Scientist: The target is a thioesterase from Gammaproteobacteria: MVDLIALQALYDAEISLVEPMQLKVVSFVDDSLTVRAPLECNKNHHGTAFGGSLYCGLLLAGWGHVHLLLEEAGLKADIVVSKAEIKYRLPVAQDFEAYTVAPKAEFKQRFLEGVGKKGRGKLELTSRVDVDGKQAAALKVQFTVY

The starting antibody Fv, with each chain numbered sequentially, is: VH: QVQLVQSGAEVKKPGSSVKVSCKASGGTISTGGLSWVRQAPGQGLEWMGWIAPKINVTNYAQKFQGRVIITADESSNTAYMELNSLKSEDTAVYYCAKGEYLSTSSSKYSSLVDLAIWGQGTMVTVSS VL: DIVLTQTPLSLPVSLGDQASISCRSSQSLVRSFGLTDLHWYLQKPGQSPKLLIYKASNRFSGVPDRFSGSGSGTDFTLKISRVEAEDLGVYFCSQDLLVYPITFGAGTKLELK

Modelled complex:
Amino acid sequence: MVDLIALQALYDAEISLVEPMQLKVVSFVDDSLTVRAPLECNKNHHGTAFGGSLYCGLLLAGWGHVHLLLEEAGLKADIVVSKAEIKYRLPVAQDFEAYTVAPKAEFKQRFLEGVGKKGRGKLELTSRVDVDGKQAAALKVQFTVY
Amino acid sequence: QVQLVQSGAEVKKPGSSVKVSCKASGGTISTGGLSWVRQAPGQGLEWMGWIAPKINVTNYAQKFQGRVIITADESSNTAYMELNSLKSEDTAVYYCAKGEYLSTSSSKYSSLVDLAIWGQGTMVTVSS
Amino acid sequence: DIVLTQTPLSLPVSLGDQASISCRSSQSLVRSFGLTDLHWYLQKPGQSPKLLIYKASNRFSGVPDRFSGSGSGTDFTLKISRVEAEDLGVYFCSQDLLVYPITFGAGTKLELK
Repeated sequence: MVDLIALQALYDAEISLVEPMQLKVVSFVDDSLTVRAPLECNKNHHGTAFGGSLYCGLLLAGWGHVHLLLEEAGLKADIVVSKAEIKYRLPVAQDFEAYTVAPKAEFKQRFLEGVGKKGRGKLELTSRVDVDGKQAAALKVQFTVY
Repeated sequence: QVQLVQSGAEVKKPGSSVKVSCKASGGTISTGGLSWVRQAPGQGLEWMGWIAPKINVTNYAQKFQGRVIITADESSNTAYMELNSLKSEDTAVYYCAKGEYLSTSSSKYSSLVDLAIWGQGTMVTVSS
Repeated sequence: DIVLTQTPLSLPVSLGDQASISCRSSQSLVRSFGLTDLHWYLQKPGQSPKLLIYKASNRFSGVPDRFSGSGSGTDFTLKISRVEAEDLGVYFCSQDLLVYPITFGAGTKLELK
């Protein structure tokens, strides 16, 4: 069983942007991590979500997901980002949630085996922000464990 | 609190195999991984390998690669270490040690310590 | 492999003395968030090793406050402010950084003069 309270505590203690963004862990169900942030402290000059805040929310959803995978497996590792590509499709004029797309089981298993056997591995995750059922932003990130 | 109880002492002949069990109570063997560590008489500690039971992944020290098999049975909450092709140099006390997530005084979150809880040890004697 | 060098290997004391044991690592044991993967164990005669100090400076449950750990990076120290008879035995440092194998120092035997 994953501990979302512990994940929030880790975010609050170790990731400086979490507090000013008011980023909160929401859920981890069906191999998908969801975090949320209010619009008010994440606005751009047009009154919609700042692209940087959308990126950080999407990135931290992915990072937190990898962290939870490692913890559930009884592993530990330092997680870094090696590649990231974001697409912005719609303005976000509301409080927003970023959620990860469940990774394919074979890629997840290969990643966890690499970390366990060699102390290193790579996993690509996609995370999304939706507005009215449509993709407003998406981030594809390659996470590297060494 | 988790406790680890190991199987009893064994006397073996060179060339044979031994399988030592390690049963957890008061918690599951599946969190934090489980290691095997040995100590020859009058000697220091030597890590042999480790298993992550949830994902069934093992890592063996190079010295034991090919001779050691570490397994876990989550339903019986028991881990096993089998050492094959025994030599007199394998005479030692064999310990299982379980990882635990422990909090630090400087933070509210926990992190893994791989050798947090130890079994009582199993003496394996290899003599001709 | 990460080599841990303990000094001294033997530490004769009188009861009530302060004791200090050093562990030096061949490479840094600090990882993300400042976590330090160096731990101390006590093995009393005829017993299994028991966790004493974890992550360089945190006392494990039930460990008296006369034990303290310090250090970061490569140099670590275990101190006992007033040695008691129950503290006698062999002290090991160990690292469980992300790179296997897990390794141990050679041990420091704390014994009466």

All structures and mutational effects here come from computation, not experiment.

Is predicted binding lower or higher after light-chain L35N/Y100Q?

Colleague: Higher, so this variant becomes the running best. Light-chain position 35, in CDR-L1, has no lasting target contact as either leucine or asparagine. In CDR-L3, light-chain Tyr100 grazes target Gly116, while the smaller glutamine finds no consistent partner. Light-chain Leu98 also loses its packing on target Lys76. These contacts don't explain the gain.

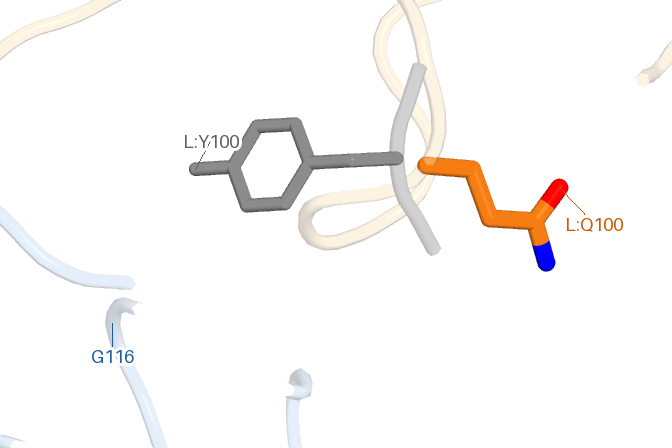
Light-chain Y100Q is shown near target Gly116, with the old side chain gray, the new one orange and the target blue. Dashes in these pictures mark polar contacts in a single prediction; a bond that most other predictions lack is treated as absent in the text.

Scientist: What happens to affinity when heavy-chain S110Y/L112W is introduced?

Colleague: Predicted affinity falls sharply, and the running best stands. Both positions are in CDR-H3, where Ser110 makes no regular target contact and Leu112 lightly brushes the target loop of Gly74, Leu75 and Lys76. With two bulky aromatics added, the antibody cannot be placed reliably. Crowding is a possible cause, though either mutation could be responsible.

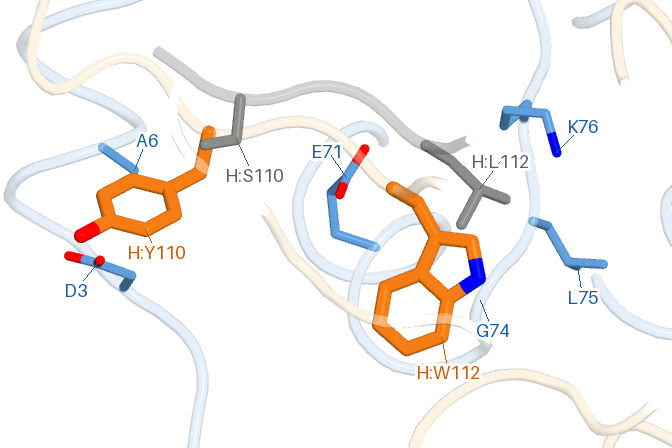
Heavy-chain S110Y/L112W is shown with target Asp3, Ala6, Glu71, Gly74, Leu75 and Lys76.

Scientist: Would heavy-chain N59L/Y101R make the antibody worse at binding or better?

Colleague: Worse, by prediction, so neither is kept. In CDR-H2, leucine packs against target Gly116 and Lys117, which heavy-chain Asn59 only skims. In CDR-H3, arginine trades the hydrogen bond from heavy-chain Tyr101 to the backbone of target Glu71 for a salt bridge with that glutamate. Heavy-chain Lys54 also gains a salt bridge to target Glu72. The contacts look richer, so they leave the decline unexplained.

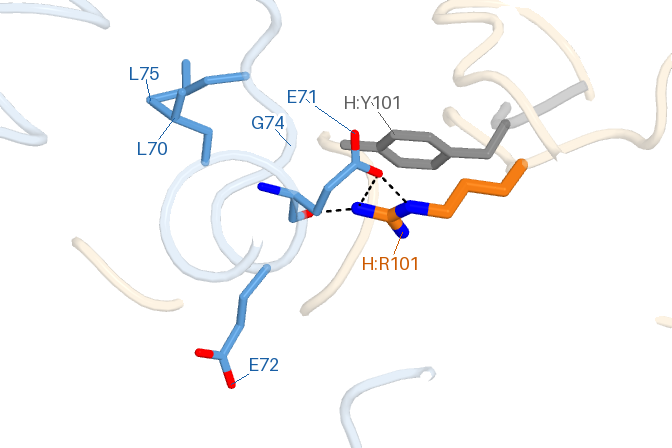
Heavy-chain Y101R is shown with target Leu70, Glu71, Glu72, Gly74 and Leu75.

Scientist: Is binding lower or higher after heavy-chain Y109Q alone?

Colleague: Much lower in the prediction, so the tyrosine stays. From CDR-H3, it lies across Ala9, Leu10, Ala13 and Glu14 of a target helix and hydrogen-bonds to that glutamate. Glutamine retains only the packing on target Leu10. A reasonable inference is that this largely nonpolar patch suits a flat aromatic ring better than a flexible polar side chain.

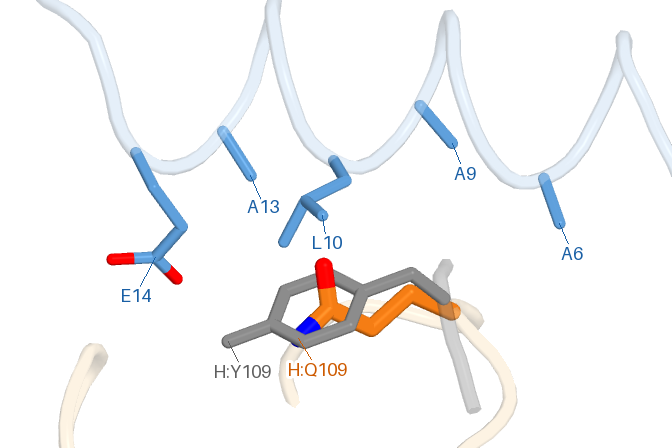
Heavy-chain Y109Q is shown with target Ala6, Ala9, Leu10, Ala13 and Glu14.

Scientist: What happens to affinity with light-chain R31S/L98Q?

Colleague: It is predicted to fall steeply, and the pair is dropped. Light-chain Arg31, in CDR-L1, rests on target Lys76 and Ala77 and forms a salt bridge with target Asp78. Light-chain Leu98, in CDR-L3, sits against target Tyr146. The variant has no trustworthy placement. Losing either the positive charge or the hydrophobic contact could matter.

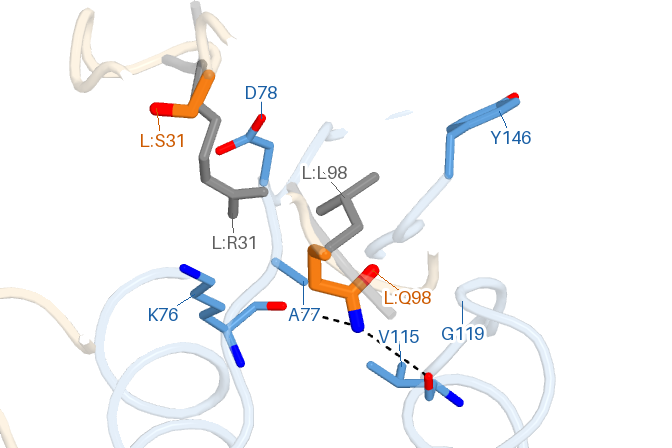
Light-chain R31S/L98Q is shown with target Lys76, Ala77, Asp78 and Tyr146.

Scientist: Would light-chain R31T/D96G make binding worse or better?

Colleague: Far worse, as modelled, leaving the running best unchanged. Light-chain Asp96, in CDR-L3, holds target Lys76 through a salt bridge and a backbone hydrogen bond, while light-chain Arg31 pairs with target Asp78. Threonine and glycine carry neither charge, and no dependable binding arrangement emerges. This suggests that matching the target's neighboring charges matters, without separating the two mutations.

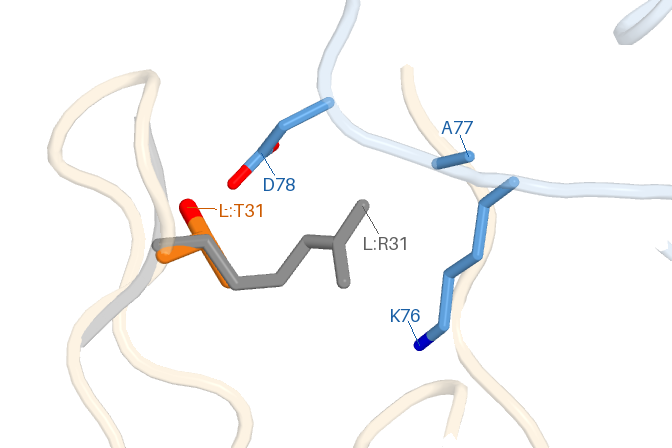
Light-chain R31T is shown with target Lys76, Ala77 and Asp78, with the variant laid onto the earlier design's pose.

Scientist: Is binding lower or higher after heavy-chain Y101W?

Colleague: Neither; predicted binding is essentially the same, and the running best keeps tyrosine. Tryptophan still packs against target Glu71 but loses the hydrogen bond to its backbone. Elsewhere, light-chain Val99 gains contact with target Gly116. That hydrogen bond seems dispensable when another aromatic ring fills the position.

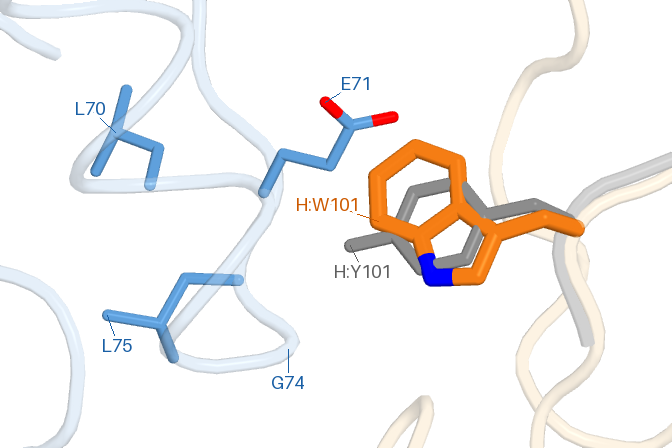
Heavy-chain Y101W is shown with target Leu70, Glu71, Gly74 and Leu75.

Scientist: What happens to affinity when heavy-chain K108S and light-chain R31H come together?

Colleague: Computed affinity falls a long way, so both are discarded. Heavy-chain Lys108, in CDR-H3, only just reaches target Ala9, whereas light-chain Arg31 has its salt bridge to target Asp78. The variant's placement is too uncertain to read contacts from. Histidine is shorter than arginine and mostly neutral, which makes it the likelier cause, though that remains an inference.

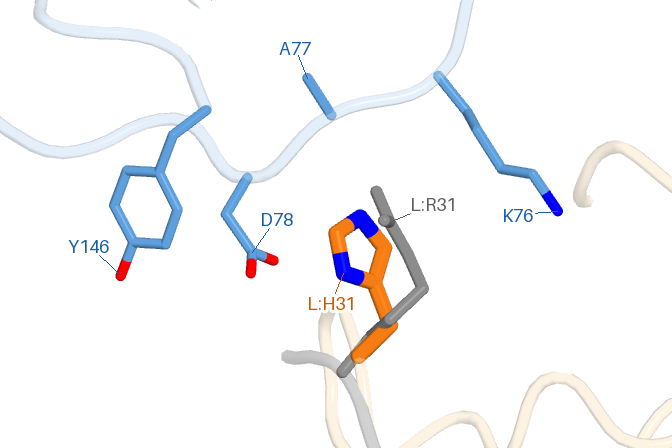
Light-chain R31H is shown with target Lys76, Ala77, Asp78 and Tyr146.

Scientist: Would heavy-chain W50T with light-chain R31G be worse or better for binding?

Colleague: Much worse, according to the prediction, and neither carries forward. Heavy-chain Trp50, in CDR-H2, leans on target Leu75, and threonine offers far less hydrophobic surface. Glycine removes the light-chain side chain that pairs with target Asp78. Again there is no convincing complex. Every replacement of light-chain Arg31 so far has fared badly, but always alongside another mutation.

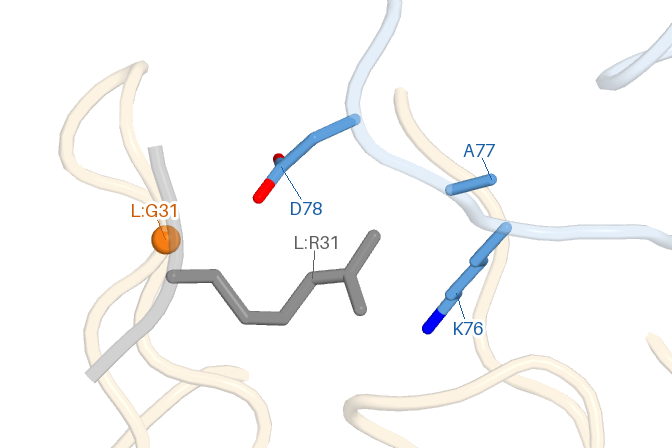
Light-chain R31G is shown with target Lys76, Ala77 and Asp78.

Scientist: Is binding lower or higher after heavy-chain V57F/D114S?

Colleague: It is expected to be far lower, so the running best holds. Heavy-chain Val57, in CDR-H2, fits against Glu113, Gly116 and Lys117 on a target helix, and heavy-chain Asp114, in CDR-H3, forms a salt bridge with target Lys76. The variant's binding position is unresolved. Phenylalanine may be too large for that spot, the lost charge may matter, or both.

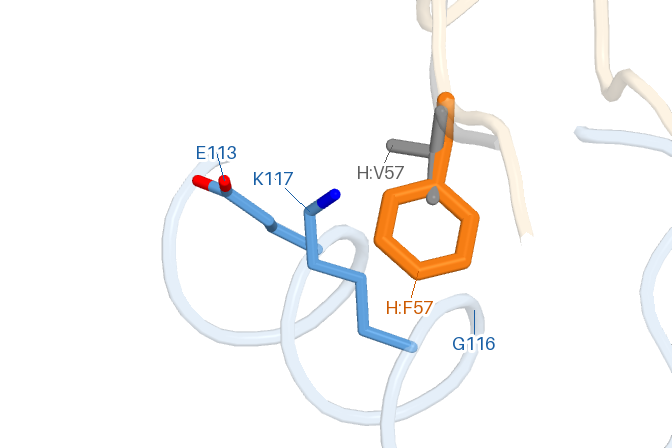
Heavy-chain V57F is shown with target Glu113, Gly116 and Lys117, with the variant laid onto the earlier design's pose.

Scientist: What happens to affinity when light-chain P101R is introduced?

Colleague: Predicted affinity rises, and the mutation joins the running best. Neither proline nor arginine at this CDR-L3 position keeps contact with the target. Elsewhere, light-chain Arg31 gains a hydrogen bond to the backbone of target Tyr146, light-chain Val99 meets target Lys76, and heavy-chain Asn59 packs against target Lys117. Heavy-chain Asp114 loses its salt bridge to target Lys76. The benefit looks indirect, perhaps because removing a rigid proline lets the loop settle differently.

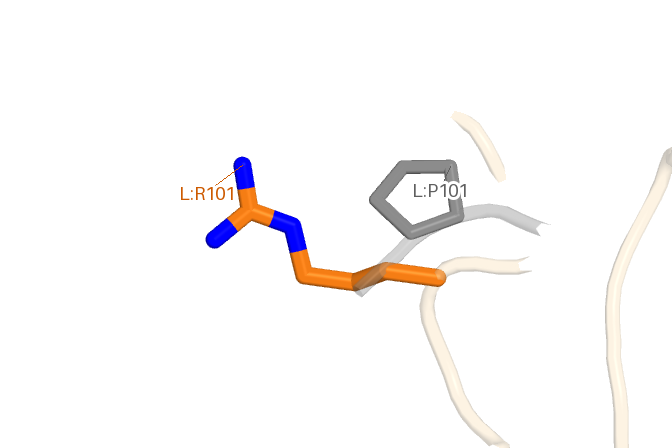
Light-chain P101R is shown with no target residue close enough to be drawn.

Scientist: Would heavy-chain Y109K with light-chain S32Y make binding worse or better?

Colleague: Far worse, as computed, so neither stays. The lysine forms a salt bridge with target Glu14 but gives up the ring's packing on target Ala9 and Ala13. In CDR-L1, light-chain Ser32 hydrogen-bonds to target Asp78, whereas tyrosine merely packs against target Asp78 and Val80. Heavy-chain Thr58 and Asn59 also lose hydrogen bonds around target Gly116 and Lys117. The new charge pair apparently cannot cover these losses.

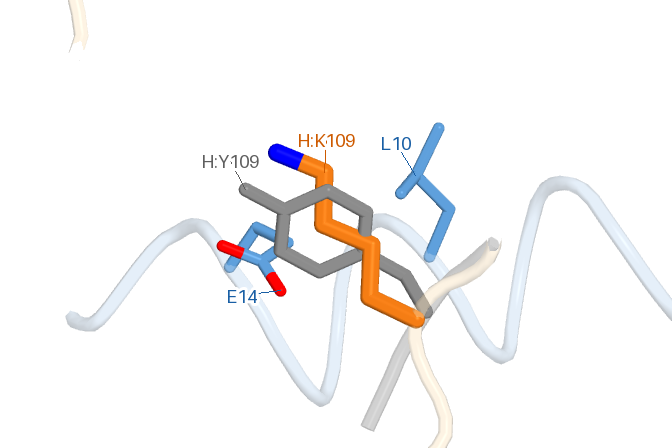
Heavy-chain Y109K is shown with target Leu10 and Glu14, with the old binder laid onto the new pose.

Scientist: Is binding lower or higher after heavy-chain G33R with light-chain L97S?

Colleague: Higher in the prediction, and both enter the running best. Heavy-chain Gly33, in CDR-H1, hardly reaches target Gly74, while arginine hydrogen-bonds to that residue's backbone, despite approaching the like charge of target Lys76. In CDR-L3, serine gives up the faint contact of light-chain Leu97 with that lysine. Heavy-chain Asn59 and Tyr101 lose some contact too. The new hydrogen bond may help, but neither mutation is tested alone.

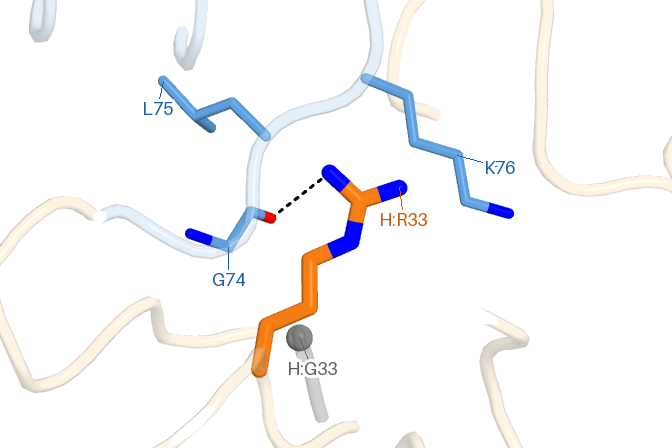
Heavy-chain G33R is shown with target Gly74, Leu75 and Lys76.

Scientist: What happens to affinity with light-chain S32Y/D96I?

Colleague: Modelled affinity falls heavily, and the variant is set aside. Tyrosine keeps the backbone hydrogen bond to target Asp78 and reaches target Val80, but loses the serine's side-chain bond. Isoleucine abandons the aspartate's salt bridge and backbone hydrogen bond with target Lys76. Light-chain Arg31 also loses its salt bridge to target Asp78. Added bulk seems a poor substitute for polar partners at these charged residues.

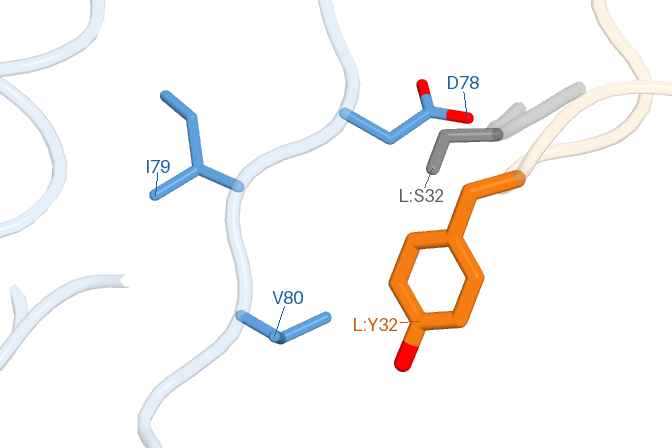
Light-chain S32Y is shown with target Asp78, Ile79 and Val80.

Scientist: Would heavy-chain I55F/Y109H make binding worse or better?

Colleague: Neither better nor worse, by prediction, so the running best remains. In CDR-H2, phenylalanine keeps the isoleucine's contacts with target Ala73, Gln109 and Leu112, and exchanges target Leu75 for Leu69 and Glu72. Histidine touches only target Leu10, losing the tyrosine's wider packing and its hydrogen bond to target Glu14. Heavy-chain Val57 and Thr58 let go of target Lys117. Histidine's ring may be an adequate substitute, or the phenylalanine may offset a loss.

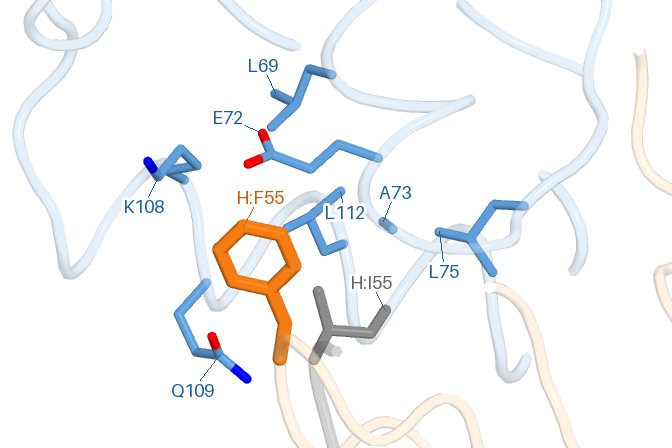
Heavy-chain I55F is shown with target Leu69, Glu72, Ala73, Leu75, Gln109 and Leu112.

Scientist: Is binding lower or higher after heavy-chain Y109P with light-chain R31S?

Colleague: Predicted binding is far lower, and neither is adopted. Proline retains packing on target Ala6 and Leu10 but loses target Ala9 and Glu14. Serine only grazes target Asp78, where arginine forms a salt bridge. Heavy-chain Lys108 picks up a salt bridge with target Glu14, apparently too little to make up for two thinned patches.

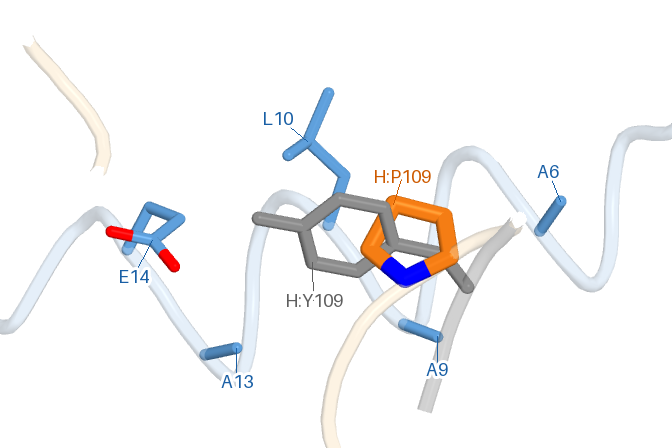
Heavy-chain Y109P is shown with target Ala6, Ala9, Leu10, Ala13 and Glu14.

Scientist: Which design is best overall?

Colleague: The one with heavy-chain G33R and light-chain L35N/L97S/Y100Q/P101R, which is predicted to bind far better than the start. Its interface is modelled with confidence, and light-chain Gln100 now hydrogen-bonds to the backbone of target Lys76 and rests against target Gly116.

Its sequence is: VH: QVQLVQSGAEVKKPGSSVKVSCKASGGTISTGRLSWVRQAPGQGLEWMGWIAPKINVTNYAQKFQGRVIITADESSNTAYMELNSLKSEDTAVYYCAKGEYLSTSSSKYSSLVDLAIWGQGTMVTVSS VL: DIVLTQTPLSLPVSLGDQASISCRSSQSLVRSFGNTDLHWYLQKPGQSPKLLIYKASNRFSGVPDRFSGSGSGTDFTLKISRVEAEDLGVYFCSQDSLVQRITFGAGTKLELK

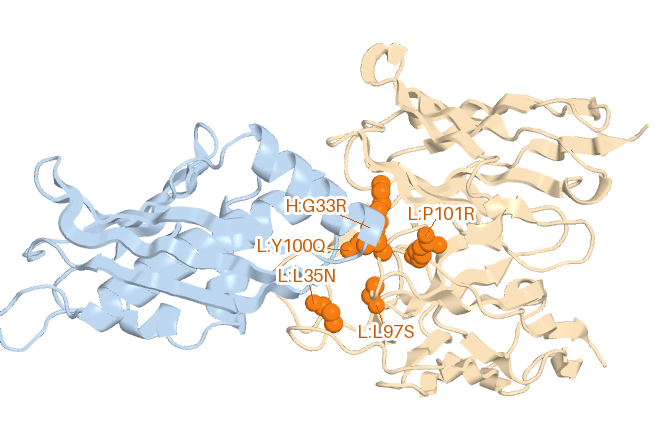
The whole final complex is shown with the target pale blue, the binder pale orange and the side chains that differ from the start as orange spheres.

Scientist: What does this target want from a binder?

Colleague: The predictions favor complementary charges around target Lys76 and Asp78. Light-chain Asp37 and Asp96 and heavy-chain Asp114 meet the lysine, while positive Arg31 and small, polar Ser32 of the light chain hold the aspartate. Long polar side chains, heavy-chain Arg33 and light-chain Gln100, reach the adjoining target loop's backbone.

On the target helices, they favor an aromatic ring at heavy-chain position 109, with light-chain Phe33 sharing the patch around target Leu10. Hydrophobic heavy-chain Trp50, Ile55 and Val57 cover the region around target Leu112 and Gly116.

They disfavor a flexible side chain in place of heavy-chain Tyr109, paired bulky residues at heavy-chain positions 110 and 112, and combinations that remove light-chain Arg31, Ser32 or Asp96. They also caution against trading an aromatic fit for an extra salt bridge.